# Mutating a minibinder against an Actinoplanes M10 peptidase domain

The target is a peptidase M10 metallopeptidase domain-containing protein from Actinoplanes sp. OR16, and the sequence used may be one domain of it. The binder is an 83-residue miniprotein. All structures here are computed, and every effect on binding is predicted from those modelled interfaces, with nothing measured.

Target sequence: MPCQTDNADVYWYADLNDPGELESDDLAALRSMLTNEYSPTDLAIHYDSTPVFDGAAETDIIFQEAEAALPLPSNDLWGIMWCNGQAAAAYECDQAYVRIKSPDGFRVYGGSVACHETGHAVGLVHGDDAYPQVYIDSSALGCMTSGSNFPPGLSGNNAYFINQTYS

Starting binder sequence: EDSYLFIYESKNGNTFYVYFNEDGGTMYVEDDSGVYIFDFKSNNDDDSFDPYLDVLRAFIEEFLDEDFDDLELIEDYFFRPRR

Predicted complex (target, then binder):
């Protein structure tokens, strides 16, 4: 099931407070990935220097780095994405969280894990829900490929879908 | 590839919809507050559900502060997810 922010103007924040703080090189990798891959789509990507963490006046995506005091549910995960508040329509999020495995999950394969998890926050899915339908390891899925090694960046299929959702 | 839906109900009346592919790298959990998407580091090569169930238990107990053993499996379905 897709989940998507309710707004084409996507304000994002990297949580800089313990627990969940991003190190400076992880933040730089995240900013570079969002600029290179998501800013060319119909989304408008804005860093939010004054984040709002309750869903009323939203920062749209909060990025966190997992650690012992703020863990992922399992060491078998690269990351999780979830909605921290439902907008008026089902499956629209007021605010999404993305938590990615420390220490280098934001930098793995040129930011491909961060690209993947961000895709879930803007309505992207895997191969069996993609158009056209493909295997989960197809290069047509760009960074939305499932499994152990995500290709870097968005594919044309990814961008097409984002633009259909947010245009 | 095949997908499964499991529907659990807690003693408090909360319903959890759990989706996953048998050999995929992602699990989805939906409750009345939203959707949670879990991305695994490796493909499941042996068709076992145990890694998914381990993550589901940890999520229910640590993130939602509920007792996984109190959940009742109500229904299960074999299914192809929609776009």
């Amino acid at each position: 099931m897709p989940c998507q922010t309710d707004n084409a103007d996507v304000y994002w924040y990297a949580d800089l407070n313990d627990p969940g703080e991003l190190e400076s090189d992880d933040l730089a990798a995240l900013r570079s990935m969002l600029t290179n891959e998501y800013s060319p789509t119909d989304l408008a990507i804005h860093y939010d220097s004054t984040p709002v963490f309750d869903g009323a006046a939203e920062t749209d995506i909060i990025f966190q780095e997992a650690e012992a005091a703020l863990p992922l549910p399992s060491n078998d995960l690269w990351g999780i994405m979830w909605c921290n508040g439902q907008a008026a329509a089902a499956y629209e999020c007021d605010q999404a969280y993305v938590r990615i495995k420390s220490p280098d999950g934001f930098r793995v394969y040129g930011g491909s894990v961060a690209c993947h998890e961000t895709g879930h926050a803007v309505g992207l899915v895997h191969g069996d829900d993609a158009y056209p339908q493909v295997y989960i390891d197809s290069s047509a899925l760009g960074c939305m490929t499932s499994g152990s090694n995500f290709p870097p960046g968005l594919s044309g299929n990814n961008a097409y879908f984002i633009n259909q959702t947010y245009s | 590839e095949d997908s499964y839906l499991f529907i659990y109900e807690s003693k408090n009346g909360n319903t959890f919809y759990v989706y996953f592919n048998e050999d995929g790298g992602t699990m989805y959990v939906e409750d009345d507050s939203g959707v949670y998407i879990f991305d695994f580091k490796s493909n499941n090569d042996d068709d076992s559900f145990d890694p998914y169930l381990d993550v589901l238990r940890a999520f229910i107990e640590e993130f939602l502060d509920e007792d996984f053993d109190d959940l009742e499996l109500i229904e299960d379905y074999f299914f192809r997810p929609r776009r």

The site centres on a target strand running from W78 to C83, with the P73 to L77 loop leading into it. Beside it lie the target's H116, E117, H120 and H126, arranged in the motif that typically holds the catalytic zinc in this family, and then the acidic pair D128 and D129.

The binder lays its fourth strand along the target strand, with backbone hydrogen bonds from V35, I37 and D39, while its helix rests against the target's P73 and I80. Each candidate is made from the working design, the best so far, and compared with it.

## E1M and S42T

E1M with S42T makes predicted binding no different. At the binder's N-terminus, glutamate sits near the like charge of the target's D128, whereas methionine lies against D128 and I136. Binder loop position 42 goes from no steady contact to grazing the target's D76. Removing a repulsion looks helpful, but the pair brings no net gain and the starting sequence remains the working design.

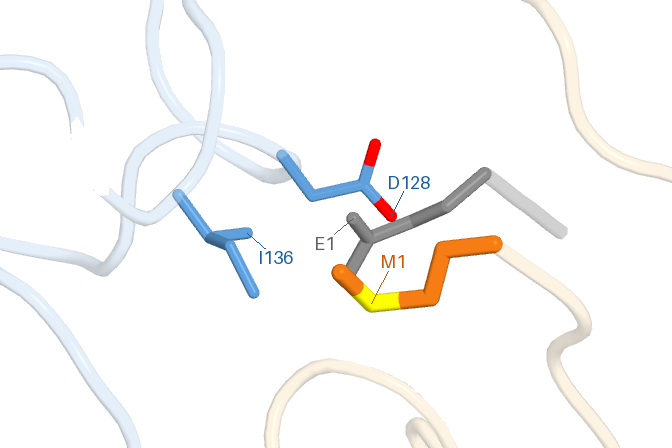
E1M beside the target's D128 and I136, with the old side chain in gray, the new one in orange and target residues in blue. The close-ups each come from a single predicted structure, whose polar contacts are dashed; the discussion ignores those that don't recur across predictions.

## D39N

Judged against the working design, the D39N variant's predicted hold on the target is far looser. The binder's D39 pairs through its backbone with the target's W78 and G79 and hydrogen bonds to H116 and H120. Asparagine is nearly the same size and would remove the like charge next to the target's E117, yet the variant cannot be placed reliably. I infer that the histidine cluster favors a carboxylate enough to outweigh that repulsion, so D39 stays.

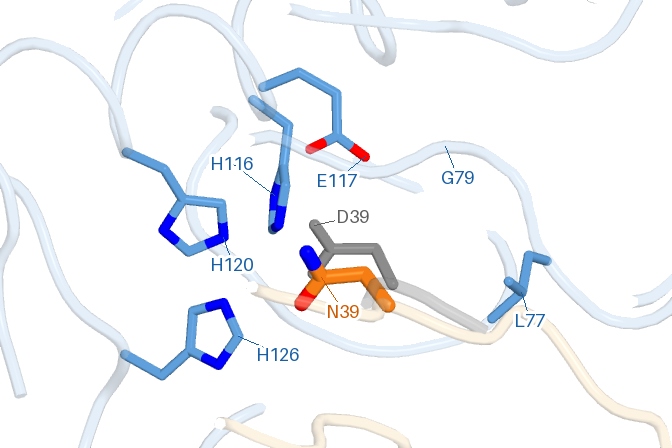
D39N laid onto the earlier design's pose, near the target's H116, E117, H120 and H126.

## E30D and R83K

The next candidate carries E30D and R83K, and modelled binding drops. E30, on the binder's third strand, touches the target's M1, while the C-terminal R83 has no steady partner. Both mutations preserve charge, but the variant has no dependable placement. The shorter aspartate may fail to reach M1, though the two effects cannot be separated. Neither is kept.

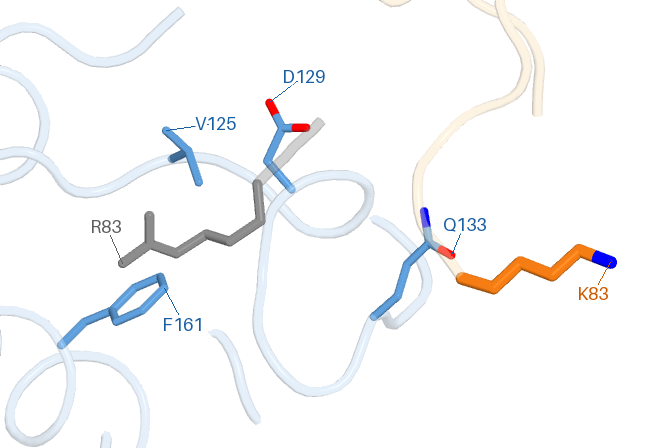
R83K laid onto the earlier design's pose, with the target's V125, D129, Q133 and F161.

## T26V and K41I

Where T26V and K41I are made, the binder's predicted affinity climbs. On the third strand, valine gives up threonine's hydrogen bond to the target's H126 but still rests against it. That histidine now bonds to the binder's D39 and the backbone of G24.

Just past the fourth strand, the binder's K41 lies along the target's D76, L77 and W78, close to the like charge of K101. Isoleucine keeps those contacts and touches K101 without repelling it, losing a hydrogen bond to the target's N75 backbone and adding a backbone bond to S148. A nonpolar side chain plausibly suits this spot, although the credit belongs to the pair. Both enter the working design.

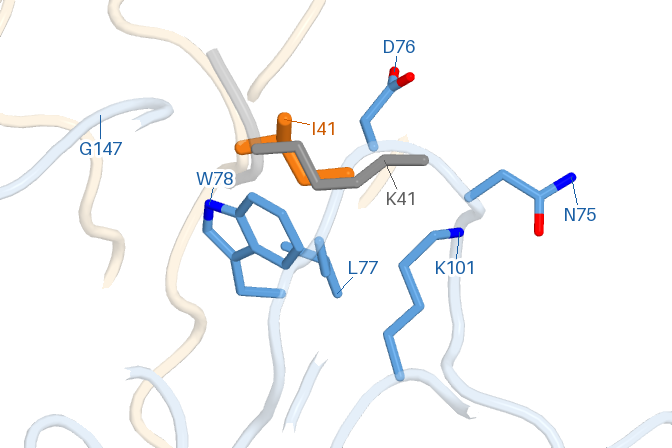
K41I among the target's N75, D76, L77, W78 and K101.

## N21Y and F40Q

Once N21Y and F40Q are made, the modelled interaction is severely undermined. The binder's loop residue N21 hydrogen bonds to the target's D128, and F40, on the fourth strand, covers the target's L77. The candidate puts a bulky ring in place of a small polar group and an amide in place of a hydrophobic ring. No convincing complex emerges, and either mutation could be responsible. Both are discarded.

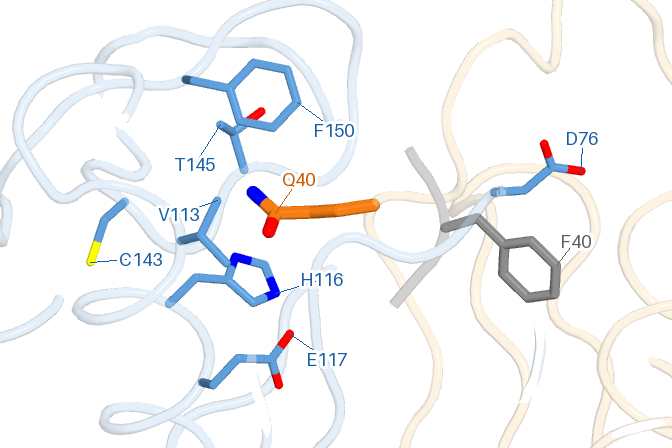
F40Q with target residues including D76, H116, E117 and F150.

## Y28A

Predicted binding after Y28A deteriorates sharply. Tyrosine on the binder's third strand lies against the target's M1, which alanine only brushes, and the backbone bond from the binder's G24 to the target's H126 also disappears. That is a large cost for a modest contact, so the ring may also support the binder's own structure here. Y28 is retained.

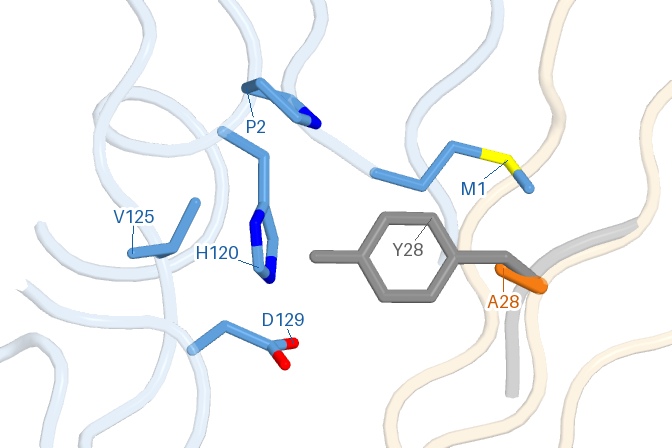
Y28A near the target's M1, P2, H120, V125 and D129.

## F38H

F38H makes predicted binding much weaker. From the fourth strand, the binder's F38 sits in a hydrophobic patch formed by the target's P73, L77 and I80. Histidine keeps a flat ring, but the variant finds no reliable position on the target. The likely problem is that its polar nitrogens have no partners in that patch. The mutation is dropped.

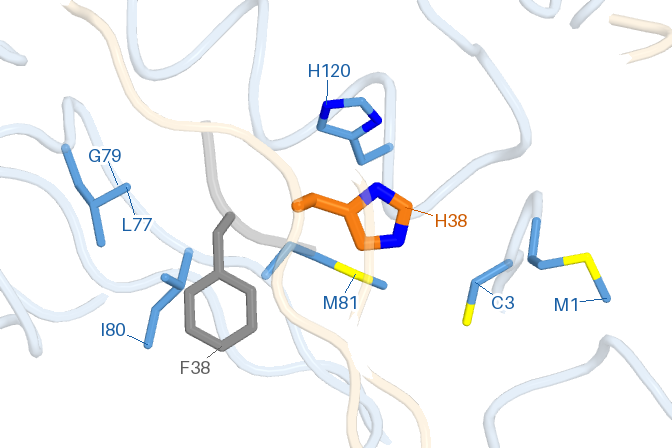
F38H laid onto the earlier design's pose, with target residues including L77, G79, I80 and M81.

## Y19R and F38D

Against the working design, the variant with Y19R and F38D has a far looser predicted hold. Y19, on the binder's second strand, only skims the target's D129, and an arginine there might in principle form a salt bridge. Aspartate at 38, however, would bring a charge against the target's P73, L77 and I80. The binding mode becomes uncertain, which fits the histidine result, although Y19R may contribute. Neither is carried forward.

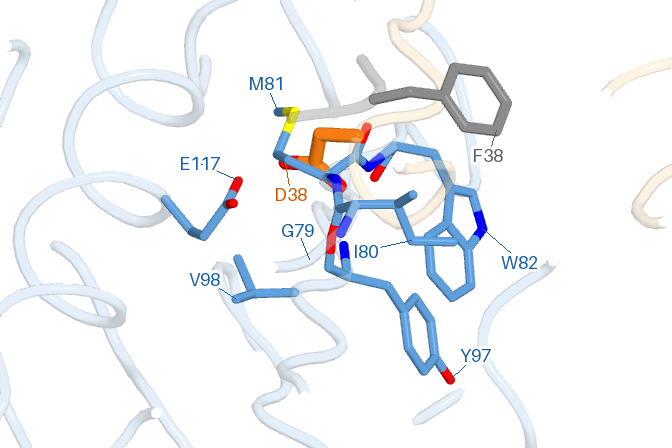
F38D laid onto the earlier design's pose, with target residues including G79, I80, M81 and W82.

## Y28K and F40V

With Y28K and F40V, modelled binding drops steeply. Lysine hardly reaches the target's M1, repeating the loss seen with alanine, while valine still meets the target's L77 with a smaller surface. On the binder's helix, V55 gains contact with the target's S74, but D54 comes near the like charge of D76. Losing the tyrosine might be enough to explain this, so valine's own cost is unknown. The working design is unchanged.

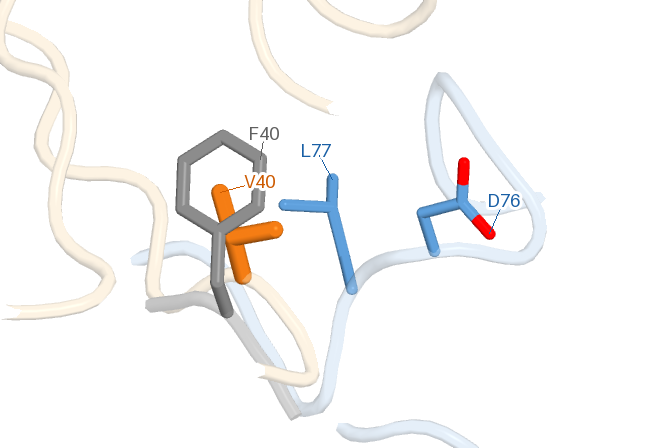
F40V beside the target's D76 and L77.

## V26Q and F63L

Where V26Q and F63L are made, predicted affinity slips a long way. The binder's V26 rests on the target's H126, and the helix residue F63 on the target's P73. Glutamine is longer and more polar than valine, and leucine lacks phenylalanine's broad face. Either could spoil the fit, but with no trustworthy placement the contacts cannot say which. Both are set aside.

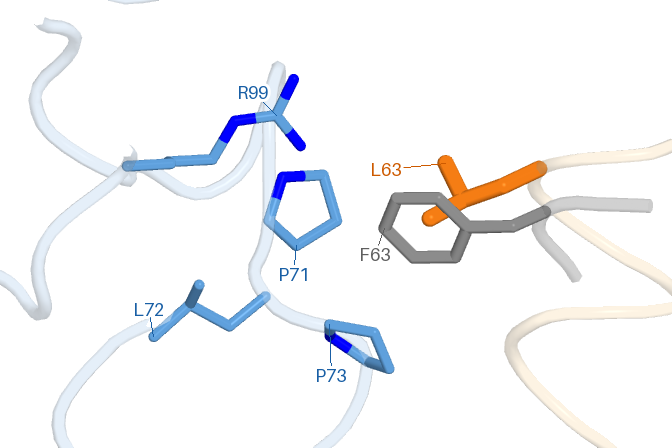
F63L near the target's P71, L72, P73 and R99.

## G25Y

Once G25Y is made, the modelled interaction is strengthened. Glycine in this binder loop makes only glancing contact with the target's H126, whereas tyrosine reaches across I136, S146 and G147. The loop's contacts shift too: the binder's G24 loses its backbone bonds to the target's H126 and S146, while the D23 backbone bonds to D128. The binder's Y28 also gains a hydrogen bond to the target's D129, and V55 leaves L77.

As a single mutation, G25Y earns the credit, probably by covering surface that glycine leaves unused. It joins the working design.

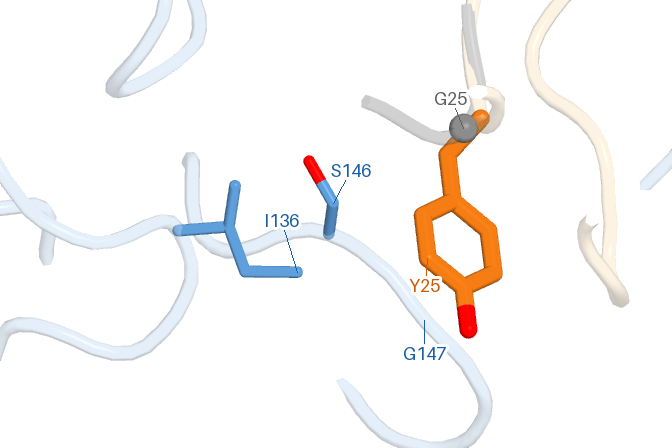
G25Y against the target's I136, S146 and G147.

## F38M and S42K

Predicted binding after F38M and S42K improves. Methionine keeps phenylalanine's contacts with the target's L77 and I80, and the binder's helix sits differently: V55 meets the target's S74 and L77, F59 meets I80, and A58 leaves P73. Lysine at 42 gives up the hydrogen bonds that serine now makes to the target's D76 and finds no steady partner.

A flexible nonpolar chain at 38 may let the helix settle while still suiting the patch, unlike histidine or aspartate. Neither mutation is tested alone, and both go forward.

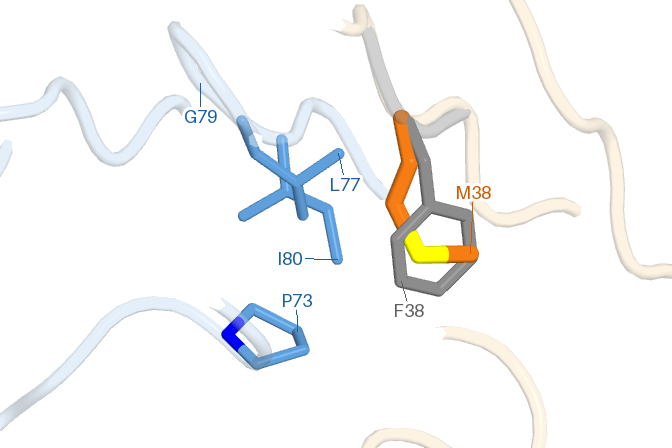
F38M with the target's P73, L77, G79 and I80.

## N21D

N21D makes predicted binding weaker. In the working design, the binder's N21 touches and hydrogen bonds to the target's D129, but aspartate holds no steady contact. Bonds from the binder's Y19 to the target's D129 and from D23 to H126 go as well. Another negative charge facing the target's acidic pair probably pushes the loop away, so N21 stays.

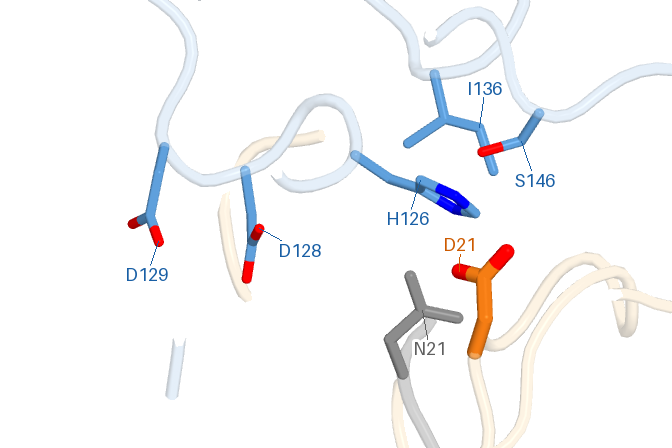
N21D near the target's H126, D128, D129, I136 and S146.

## F63Y

Compared with the working design, the F63Y variant's predicted hold is looser. The binder's F63 by now lies against the target's P73, I80, W82 and R99. Tyrosine keeps all of these and adds hydrogen bonds to R99 and the P71 backbone, so the local contacts do not explain the result. Elsewhere, the binder's N21 and D23 lose their bonds to the target's D129 and H126, which may reflect a small shift of the whole binder. Phenylalanine is retained.

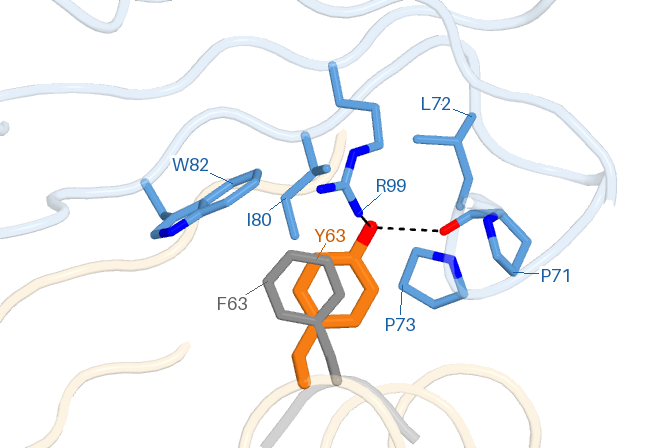
F63Y among the target's P71, P73, I80, W82 and R99.

## V35I and F40P

This candidate carries V35I and F40P, and modelled binding falls heavily. On the fourth strand, isoleucine keeps valine's backbone pairing with the target's C83, and proline still touches the target's L77. However, the binder's Y19 and D23 lose their bonds to the target's D129 and H126. Proline lacks an amide hydrogen and fits strands poorly, making it the likelier cause, though it is not isolated. Neither is kept.

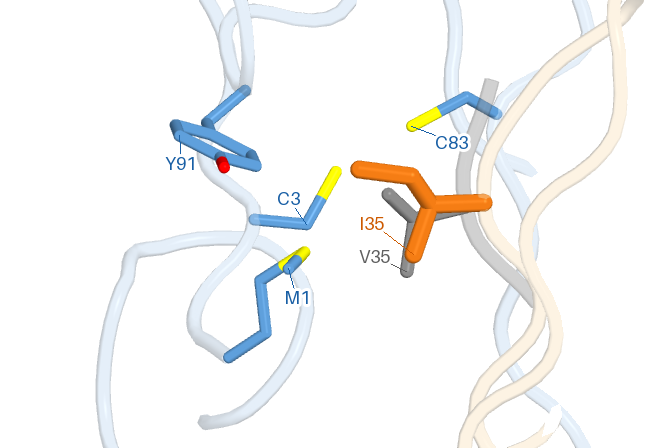
V35I near the target's M1, C3, C83 and Y91.

## F63D and R82K

Where F63D and R82K are made, predicted affinity slips badly and the model no longer places the binder with confidence. The binder's R82, near the C-terminus, only grazes the target's Q133. Aspartate at 63 could conceivably pair with the target's R99, but it removes the ring from P73, I80 and W82, which I suspect is the greater loss. Both are discarded.

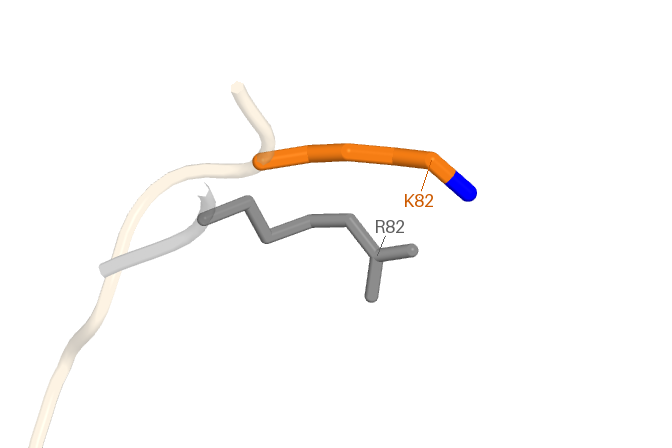
R82K laid onto the earlier design's pose, with no target residue close enough to be drawn.

## What the target wants from a binder

The best design carries G25Y, T26V, F38M, K41I and S42K. Its modelled interface is confident, and it is predicted to bind far better than the start.

Final binder sequence: EDSYLFIYESKNGNTFYVYFNEDGYVMYVEDDSGVYIMDFIKNNDDDSFDPYLDVLRAFIEEFLDEDFDDLELIEDYFFRPRR

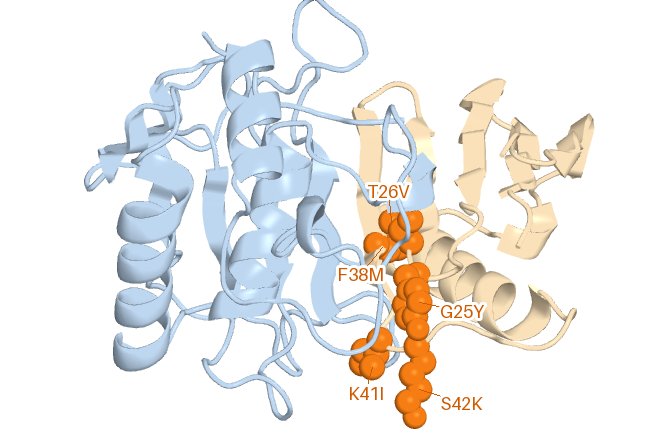
The whole final complex, with the target in pale blue, the binder in pale orange and side chains that differ from the start as orange spheres.

The predictions favor a binder strand, positions 35 to 39, paired with the target's W78 to C83, with aspartate at 39 facing the histidine cluster. Even asparagine is a poor substitute there.

Beside that strand, they favor nonpolar side chains: methionine at 38 against the target's L77 and I80, phenylalanine at 40 on L77, and isoleucine at 41 by W78 and K101. On the helix, V55 and F59 extend this surface, and phenylalanine at 63 is preferred over tyrosine. The evidence for M38, F40 and I41 comes from paired mutations, as does that for valine at 26 against the target's H126.

Across the site, the models favor tyrosine at 25 over the target's I136, S146 and G147, tyrosine at 28 by M1 and D129, and neutral asparagine at 21 facing D129. They argue against polar or charged groups at 38, extra negative charge at 21 and loss of the ring at 28, and less directly against proline at 40 or a smaller side chain at 63.